Interface edits in an antibody Fv designed against ThiS

The target was the bacterial thiamine biosynthesis protein ThiS: MTLTASPSSIQLNGQPYVTSAPDVLALVAELLGKPLRSDGSCASGARLGVAVAVNGVVVPRVQWQGTPVAAGQRIEVVTAKQGG

The starting Fv, with its heavy and light chains each numbered sequentially, was: VH: EVQLLESGGGLVQPGGSLRLSCAASGFTLSNYAMSWVRQAPGKGLEWVSSILPGGVNTYYADSVKGRFTISRDNSKNTLYLQMNSLRAEDTAVYYCARTNMYVLLTLDHMAVWGQGTTVTVSS VL: QAVLTQPASLSASPGASASLTCTLRSGIDDDDYFIYWYQQKPGSPPQYLLRYYSDDYKQQGSGVPSRFSGSKDASANAGILLISGLQSEDEADYYCMIRLLFSLVFGGGTKLTVL

The predicted pose of the binder on its target:
Amino acid sequence: MTLTASPSSIQLNGQPYVTSAPDVLALVAELLGKPLRSDGSCASGARLGVAVAVNGVVVPRVQWQGTPVAAGQRIEVVTAKQGG
Amino acid sequence: EVQLLESGGGLVQPGGSLRLSCAASGFTLSNYAMSWVRQAPGKGLEWVSSILPGGVNTYYADSVKGRFTISRDNSKNTLYLQMNSLRAEDTAVYYCARTNMYVLLTLDHMAVWGQGTTVTVSS
Amino acid sequence: QAVLTQPASLSASPGASASLTCTLRSGIDDDDYFIYWYQQKPGSPPQYLLRYYSDDYKQQGSGVPSRFSGSKDASANAGILLISGLQSEDEADYYCMIRLLFSLVFGGGTKLTVL
């Protein structure tokens, strides 16, 4: 029996948030409404001005794919004004 | 055969309250983000509010924040918009629409709209 | 300044092409967003036409004719809806939209007249 990802209840920027994203890459793509490459860059190649921390630990952009999103995590997603 | 049907519009005085309903059929409403979009007579489209899957995260346009509340009843597969402290500028046709959170591949964004329900706020 | 600016009206002849623009406010870069397009005829709800992020990330709405296409003009910071081979039924209001996090923002709309 293959298990599918169940929704995870997390704290996103200090607020409850429910997501089925399996990892940080999918979560960031969901939040921004933008396609992302596996290294976390914008699909257009433009630089993305976003930083992510999970439970207080910064997750570098190249590690977003494969860093799990799980119930009970505290996730901070910060957007730089000059992102791009 | 995916459909949305709004109801609950009508004439109301400024300061009054009204609750709009949006009945969904052909899909499970709680699996999608849902939005209210309004259109004043002779004017363009204005996003009003959205509710995400799971039902906890809600978002509002600044023009309605603090006065309107989006909610849903999953057992009735129905979306709601509670509108309080109504003003003349809230006069519009109100549409509900199914919103897509995911940007990959073939999923349409706001491809499912209701026919709208008219709210008139007048003294 | 409005987030999205569209000309109020545009006229074009049957069989010609119409190019409808959607200009993003300074500080919001067109390269960073999907631009969504909707058609609305009098008395009807809007209908989804297409979205465009880049040639590699675009999507045509179900049943929307291929003569409708999206693009962007980086020099103008604008999305573009191109309608080629204009037909009388293309006379309608056209709206662009972007998603800013979980907020949706529509342009003011362009009334396209085919004459």

All structures and effects on binding were computed rather than measured, and the predictions may be mistaken.

Step 1. Light Phe34Ile and Arg99Tyr replaced a ring that lay against target Pro35 and an arginine that hydrogen-bonded to the backbone of target Glu30 and Leu31. With these edits in place, the Fv was predicted to bind far worse than the starting design, which remained the incumbent. No reliable pose emerged. Arginine can donate hydrogen bonds to several carbonyls at once, which tyrosine cannot, but the loss of the ring may also have contributed.

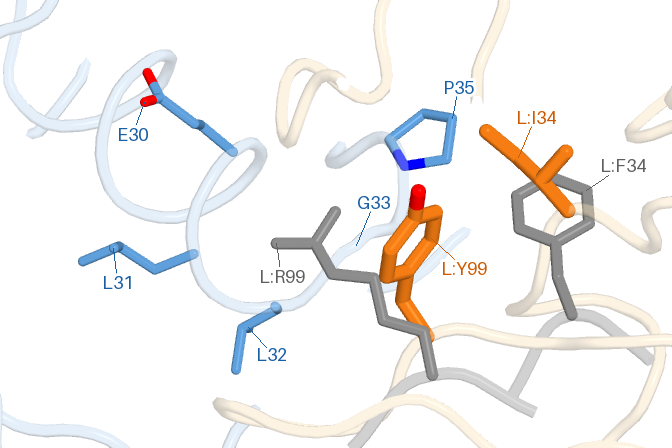
Light Arg99Tyr and Phe34Ile are shown near target Glu30, Leu31 and Pro35, with old side chains gray, new ones orange and target residues blue. Only one of the repeated predictions is pictured each time, with dashes for its possible hydrogen bonds; some don't hold up in repeat predictions, and the text doesn't count them.

Step 2. Light Tyr53His and Tyr57Leu altered two tyrosines that rested on target Pro35 and Ala43, the first also reaching Ser44. Swapping them in was expected to leave a much weaker binder, and the incumbent stood. The variant could not be placed with confidence, so lost aromatic packing around the proline was only a possible explanation.

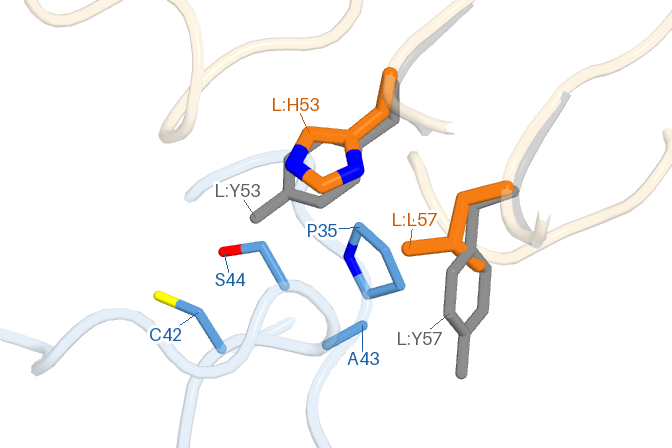
Light Tyr53His and Tyr57Leu are laid onto the earlier pose beside target Pro35, Ala43 and Ser44.

Step 3. Light Tyr53Leu and Tyr57Leu replaced the same two rings over target Pro35 and Ala43. What they produced was weaker predicted binding, and neither was kept. The pose was again uncertain. The penalty was smaller than in step 2, suggesting that hydrophobic leucine substituted better than the more polar histidine at light position 53.

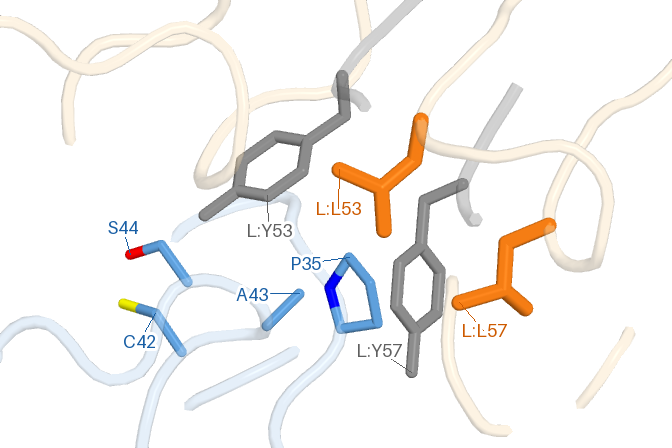
Light Tyr53Leu and Tyr57Leu appear with target Pro35, Cys42, Ala43 and Ser44.

Step 4. Light Phe34Ile and Phe102Val removed one ring from target Pro35 and another from target Tyr17 and Leu31. This variant showed far poorer computed binding and was discarded. Its contacts could not be assigned, although the smaller, branched side chains might have covered these nonpolar surfaces less fully.

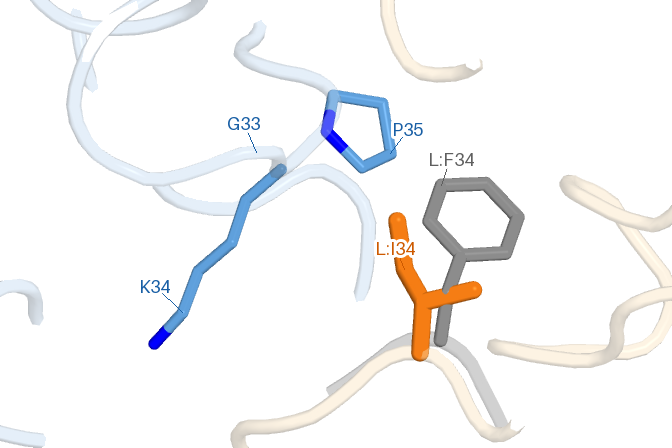
Light Phe34Ile is superimposed on the earlier pose near target Gly33, Lys34 and Pro35.

Step 5. Heavy Pro53Asp and Tyr102Val changed a proline that grazed target Val18 and a tyrosine that leaned on target Glu30. With both present, the Fv was modelled as binding far worse, leaving the incumbent in place. No dependable pose was available to explain this. Losing the proline may have loosened CDR-H2, but the two effects could not be separated.

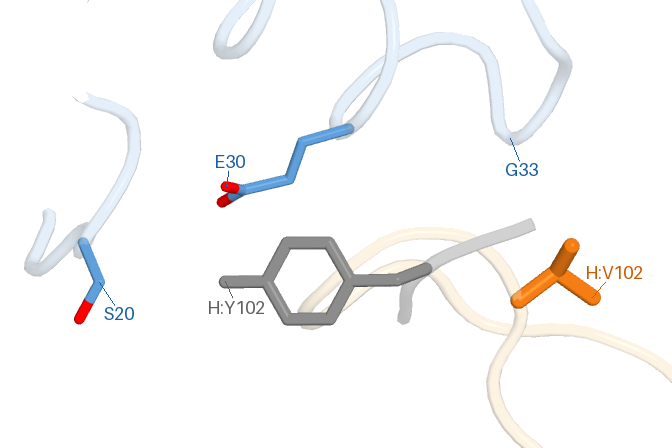
Heavy Tyr102Val is drawn with target Ser20, Glu30 and Gly33.

Step 6. Light Phe34Tyr, Asp56Ser and Leu101Gly were made together. The phenylalanine had contacted target Pro35, the aspartate had no consistent partner, and the leucine had only brushed target Leu31. Introducing them gave a stronger predicted binder, which became the incumbent. Light Tyr34 touched target Lys34 as well as Pro35, while the serine and glycine made no lasting contact. Extending the ring while preserving it may have helped, although no edit was tested alone.

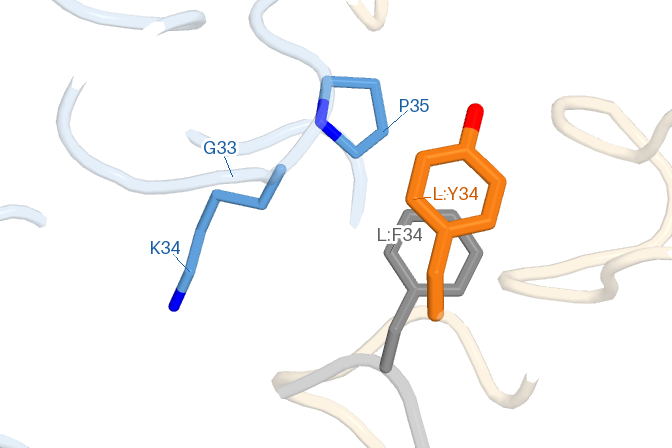
Light Phe34Tyr is shown beside target Gly33, Lys34 and Pro35.

Step 7. Heavy Met101Lys, Val103Ser and Leu104Gly accompanied light Phe102Met. On the target, the old methionine had skimmed Glu30, the valine had met Gly33 and Lys34, the leucine Ala29, and the phenylalanine Leu31. The result was tighter computed binding, and all four edits were carried forward. Light Met102 retained target Leu31, but none of the new heavy residues held a contact. The pose shifted and heavy Thr106 came against target Glu30, so a less bulky CDR-H3 may have let the Fv settle differently.

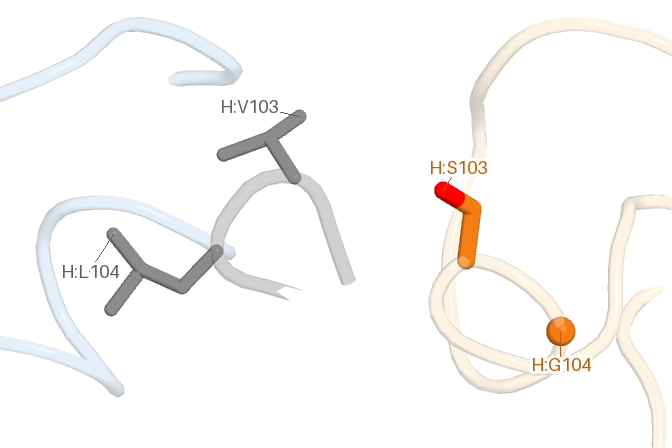
Heavy Leu104Gly and Val103Ser are shown with the old binder laid onto the new pose and no target residue close enough to draw.

Step 8. Heavy Gly54Arg and Thr106Phe were combined with light Asp32Asn. The glycine had lightly touched target Val18, the threonine had rested on target Glu30, and the aspartate had hydrogen-bonded to target Ser44 and, through its own backbone, Lys34. The variant showed much poorer predicted binding and was set aside. It had no trustworthy pose. Crowding by the two larger residues and loss of the aspartate's charge were both plausible causes.

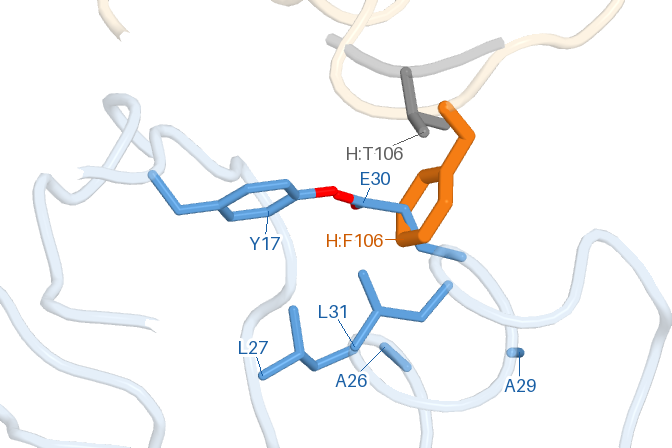
Heavy Thr106Phe is laid onto the earlier pose among target Tyr17, Ala29, Glu30 and Leu31.

Step 9. Heavy Tyr102Lys replaced a ring that by then had no stable contact, and light Tyr57Asp replaced one lying on target Pro35 and Ala43. With this pair, the Fv was predicted to bind far better and became the incumbent. Heavy Lys102 had no steady partner, and light Asp57 only grazed target Pro35. Elsewhere, light Asp29 reached target Ser44, while light Asp32 traded its bond to target Lys34 for packing against Cys42 and a hydrogen bond to the Ala43 backbone. Light Tyr34 lost target Lys34, and light Tyr53 lost target Ala43. The benefit may therefore have been indirect, arising from a closer fit of CDR-L1 to the target loop.

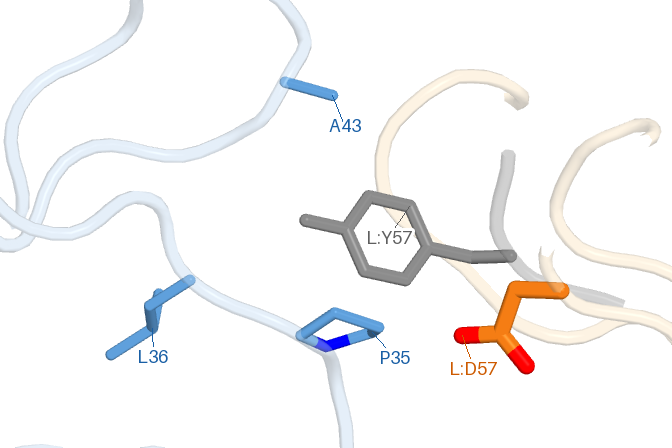
Light Tyr57Asp appears with target Pro35, Leu36 and Ala43.

Step 10. Heavy Asn57Gln lengthened a residue that bonded to the target Pro16 backbone and touched Tyr17, while light Asp32Gly removed the side chain engaging target Cys42, Ala43 and Ser44. The exchange was expected to leave a far weaker binder and was not retained. Heavy Gln57 kept target Tyr17 but bonded to the Val18 backbone, and light Gly32 made only a backbone hydrogen bond to target Lys34. Light Tyr53 gained a bond to the target Ser44 backbone, yet contacts with target Pro7 and Leu32 disappeared, as did that of light Asp29. Dismantling the hydrogen bonds of light Asp32 probably contributed.

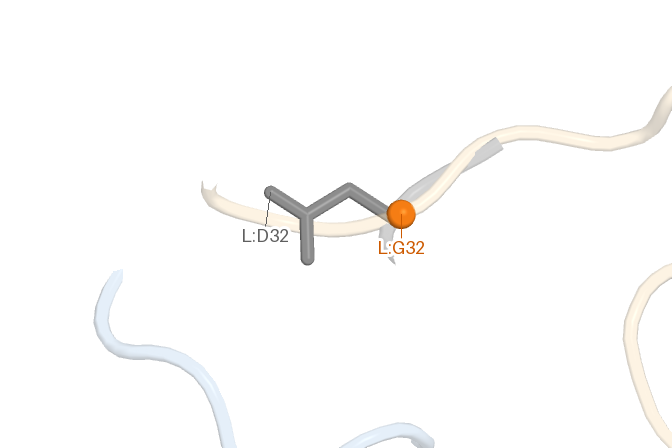
Light Asp32Gly is shown with the old binder laid onto the new pose and no target residue within drawing range.

Step 11. Light Asp32Leu and Tyr33Asp changed the same aspartate at target Cys42 to Ser44, together with a tyrosine that packed against and hydrogen-bonded to target Lys34. They produced much weaker modelled binding, and the incumbent was unchanged. No pose could be established. Leucine's side chain cannot form hydrogen bonds, and placing an acid one position along apparently did not compensate.

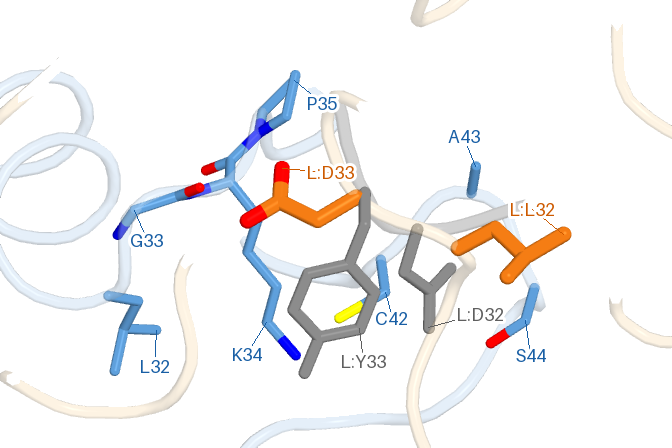
Light Asp32Leu and Tyr33Asp are overlaid on the earlier pose near target Lys34, Cys42, Ala43 and Ser44.

Step 12. Heavy Asn57Tyr replaced the partner of target Pro16 and Tyr17, and light Gly101Phe replaced a glycine whose backbone bonded to that of target Leu32. The variant showed poorer predicted binding and was dropped. Heavy Tyr57 met target Leu12, Gln15 and Tyr17, bonding to the backbones of the first two, and light Phe101 reached target Thr79. However, the Leu32 bond vanished, and heavy Leu52, heavy Leu105 and light Met102 lost target Tyr17, Pro7 and Leu31, respectively. The rings seemed to gain their contacts at the expense of the surrounding fit.

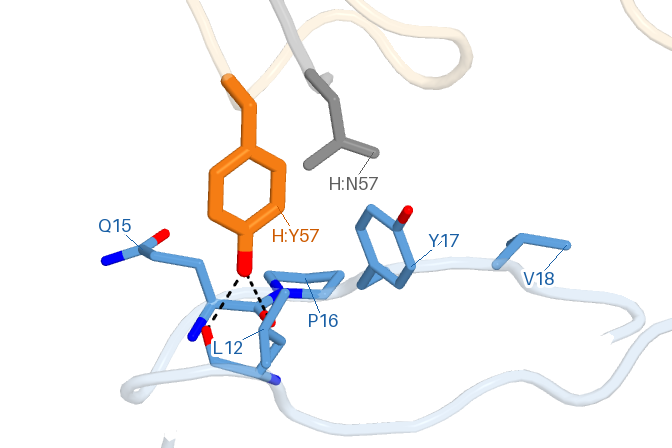
Heavy Asn57Tyr is drawn with target Leu12, Gln15, Pro16 and Tyr17.

Step 13. Light Asp32Phe, Tyr33Phe, Asp57Ile and Leu100Gly were introduced together. The first two positions had held the target's Cys42 to Ser44 segment and Lys34, whereas the others had only skimmed target Pro35 and Leu32. With these edits, the Fv was computed to bind far worse, and none was kept. Light Phe32 lay on target Ala46 and Leu48, its backbone bonding to Lys34, which light Phe33 scarcely reached. Light Ile57 met target Pro35, light Gly100 had no regular partner, and light Tyr53 regained target Ala43 and Ser44. The added packing apparently could not repay the lost hydrogen bonds, including those to target Leu32, Ala43 and Ser44.

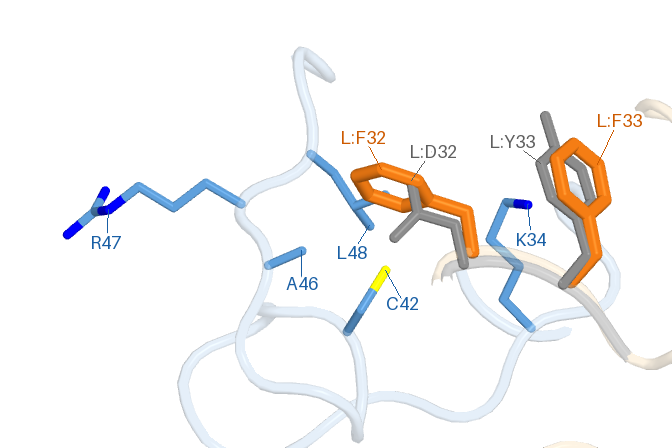
Light Asp32Phe and Tyr33Phe appear near target Lys34, Ala46 and Leu48, with the old binder laid onto the new pose.

Step 14. Light Tyr34Glu removed a ring from target Pro35, and light Arg99Tyr replaced a residue that bonded to the target Glu30 backbone and touched Gly33. Swapping them in left a weaker predicted binder, so the incumbent remained. The new residues still touched Pro35 and Gly33, and light Asp32 added packing against target Ser44. The Glu30 bond was lost, however, along with heavy-chain contacts at target Pro7 and Glu30. Tyrosine probably could not reproduce the arginine's bonding, and a carboxylate may have suited the nonpolar proline poorly.

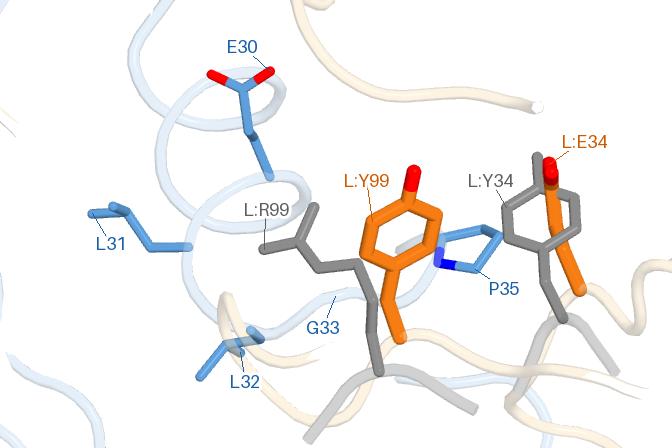
Light Arg99Tyr and Tyr34Glu are shown with target Glu30, Gly33 and Pro35.

Step 15. Heavy Thr106Arg altered the residue against target Glu30, and light Asp32Met the one engaging target Cys42 to Ser44. The pair yielded far weaker computed binding and was rejected. Without a credible pose, there was no evidence of a salt bridge between the arginine and Glu30. Excess bulk there, or loss of the aspartate's hydrogen bonds, could have been responsible.

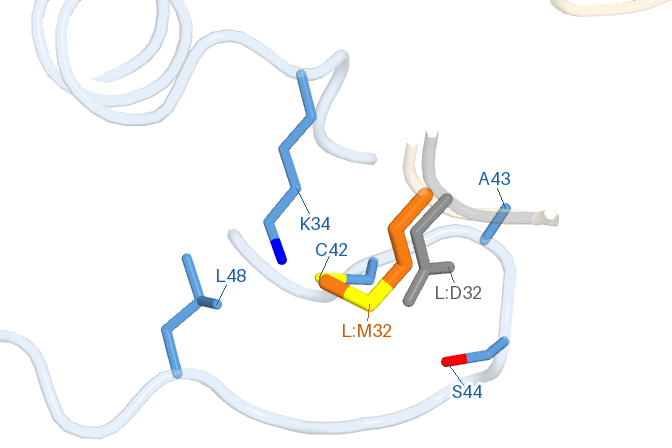
Light Asp32Met is laid onto the earlier pose beside target Lys34, Cys42, Ala43 and Ser44.

Step 16. Light Gly101Met and Met102Lys changed the backbone partner of target Leu32 and the side chain covering target Leu31. This variant showed much poorer modelled binding and was not adopted. Light Met101 merely brushed target Leu31, Leu32 and Thr79, and light Lys102 found no stable contact. Heavy Val56 and Asn57 engaged target Val18, while heavy Leu52 left target Tyr17. A side chain at light position 101 may have hindered the backbone's approach, and lysine was probably ill suited to a leucine surface.

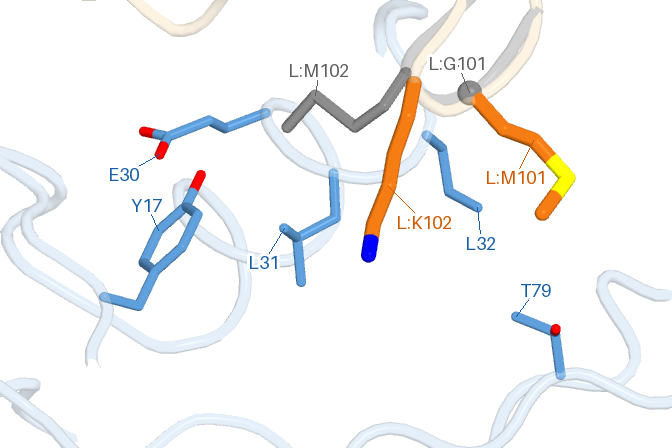
Light Gly101Met and Met102Lys appear with target Tyr17, Leu31, Leu32 and Thr79.

Step 17. Light Leu100Glu and Leu104Tyr replaced one leucine that grazed target Leu32 and another with no persistent contact. With both in place, the Fv was predicted to bind better and became the incumbent. The glutamate still only grazed Leu32, and the tyrosine likewise lacked a partner. Light Asp32 gained packing against target Ser44, but the contacts did little to explain the result.

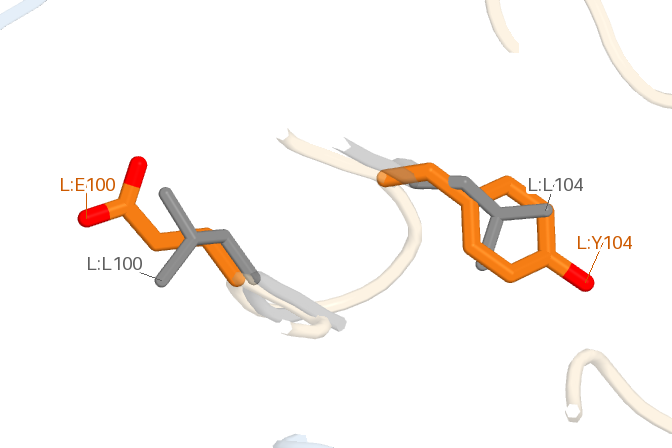
Light Leu100Glu and Leu104Tyr are shown with no target residue near enough to draw.

Step 18. Light Tyr34Ser and Tyr53Arg replaced the two rings resting on target Pro35. The substitutions were expected to leave a far weaker binder, and the incumbent was retained. Light Arg53 still reached the proline, whereas light Ser34 had no sustained contact. As in earlier steps, the proline appeared to be better served by aromatic faces at these two positions.

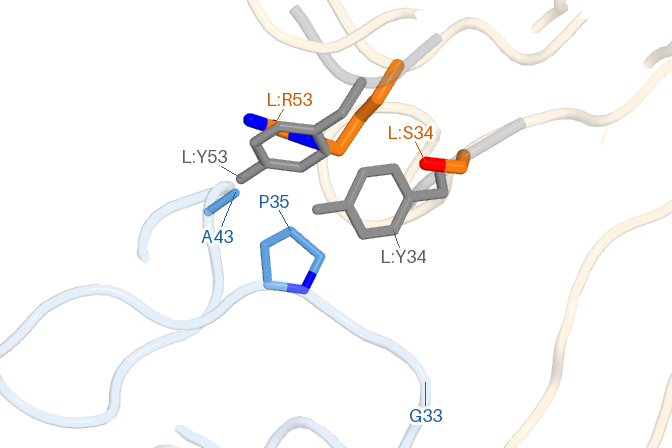
Light Tyr53Arg and Tyr34Ser are drawn with target Gly33, Pro35 and Ala43.

The best design came from step 17 and was predicted to bind far better than the starting Fv. It carried heavy Met101Lys, Tyr102Lys, Val103Ser and Leu104Gly, with light Phe34Tyr, Asp56Ser, Tyr57Asp, Leu100Glu, Leu101Gly, Phe102Met and Leu104Tyr. Its sequence was: VH: EVQLLESGGGLVQPGGSLRLSCAASGFTLSNYAMSWVRQAPGKGLEWVSSILPGGVNTYYADSVKGRFTISRDNSKNTLYLQMNSLRAEDTAVYYCARTNKKSGLTLDHMAVWGQGTTVTVSS VL: QAVLTQPASLSASPGASASLTCTLRSGIDDDDYYIYWYQQKPGSPPQYLLRYYSDSDKQQGSGVPSRFSGSKDASANAGILLISGLQSEDEADYYCMIREGMSYVFGGGTKLTVL

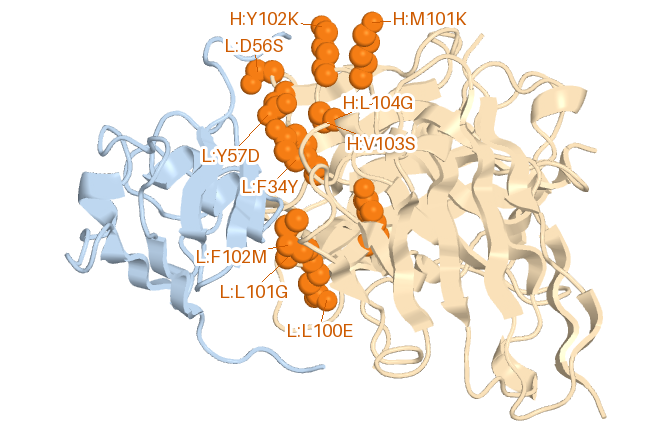
The whole final complex is shown with the target pale blue, the binder pale orange and side chains that differ from the start as orange spheres.

The final interface was modelled with confidence and rested mainly on the light chain, although its preferences had to be inferred from grouped edits. The predictions favored light Asp32 for hydrogen bonding to target Ala43 and Ser44, supported by light Asp29, with light Tyr33 against target Lys34 and aromatic rings at light positions 34 and 53 against target Pro35. Along the target helix, they favored light Arg99 as a donor to the Glu30 backbone, glycine at light position 101 for backbone pairing with Leu32, and a long nonpolar residue such as light Met102 over Leu31. Heavy Leu52 and the short amide of heavy Asn57 held the target strand at Pro16 and Tyr17, while heavy Leu105 and the compact Thr106 met target Pro7 and Glu30. Small or polar residues were accommodated at heavy positions 101 to 104, as was aspartate at light position 57. The predictions disfavored combinations that replaced light Asp32 or Arg99, stripped the rings from light positions 34 and 53, or enlarged light Gly101, heavy Asn57 or heavy Thr106, even where the larger residue made new contacts.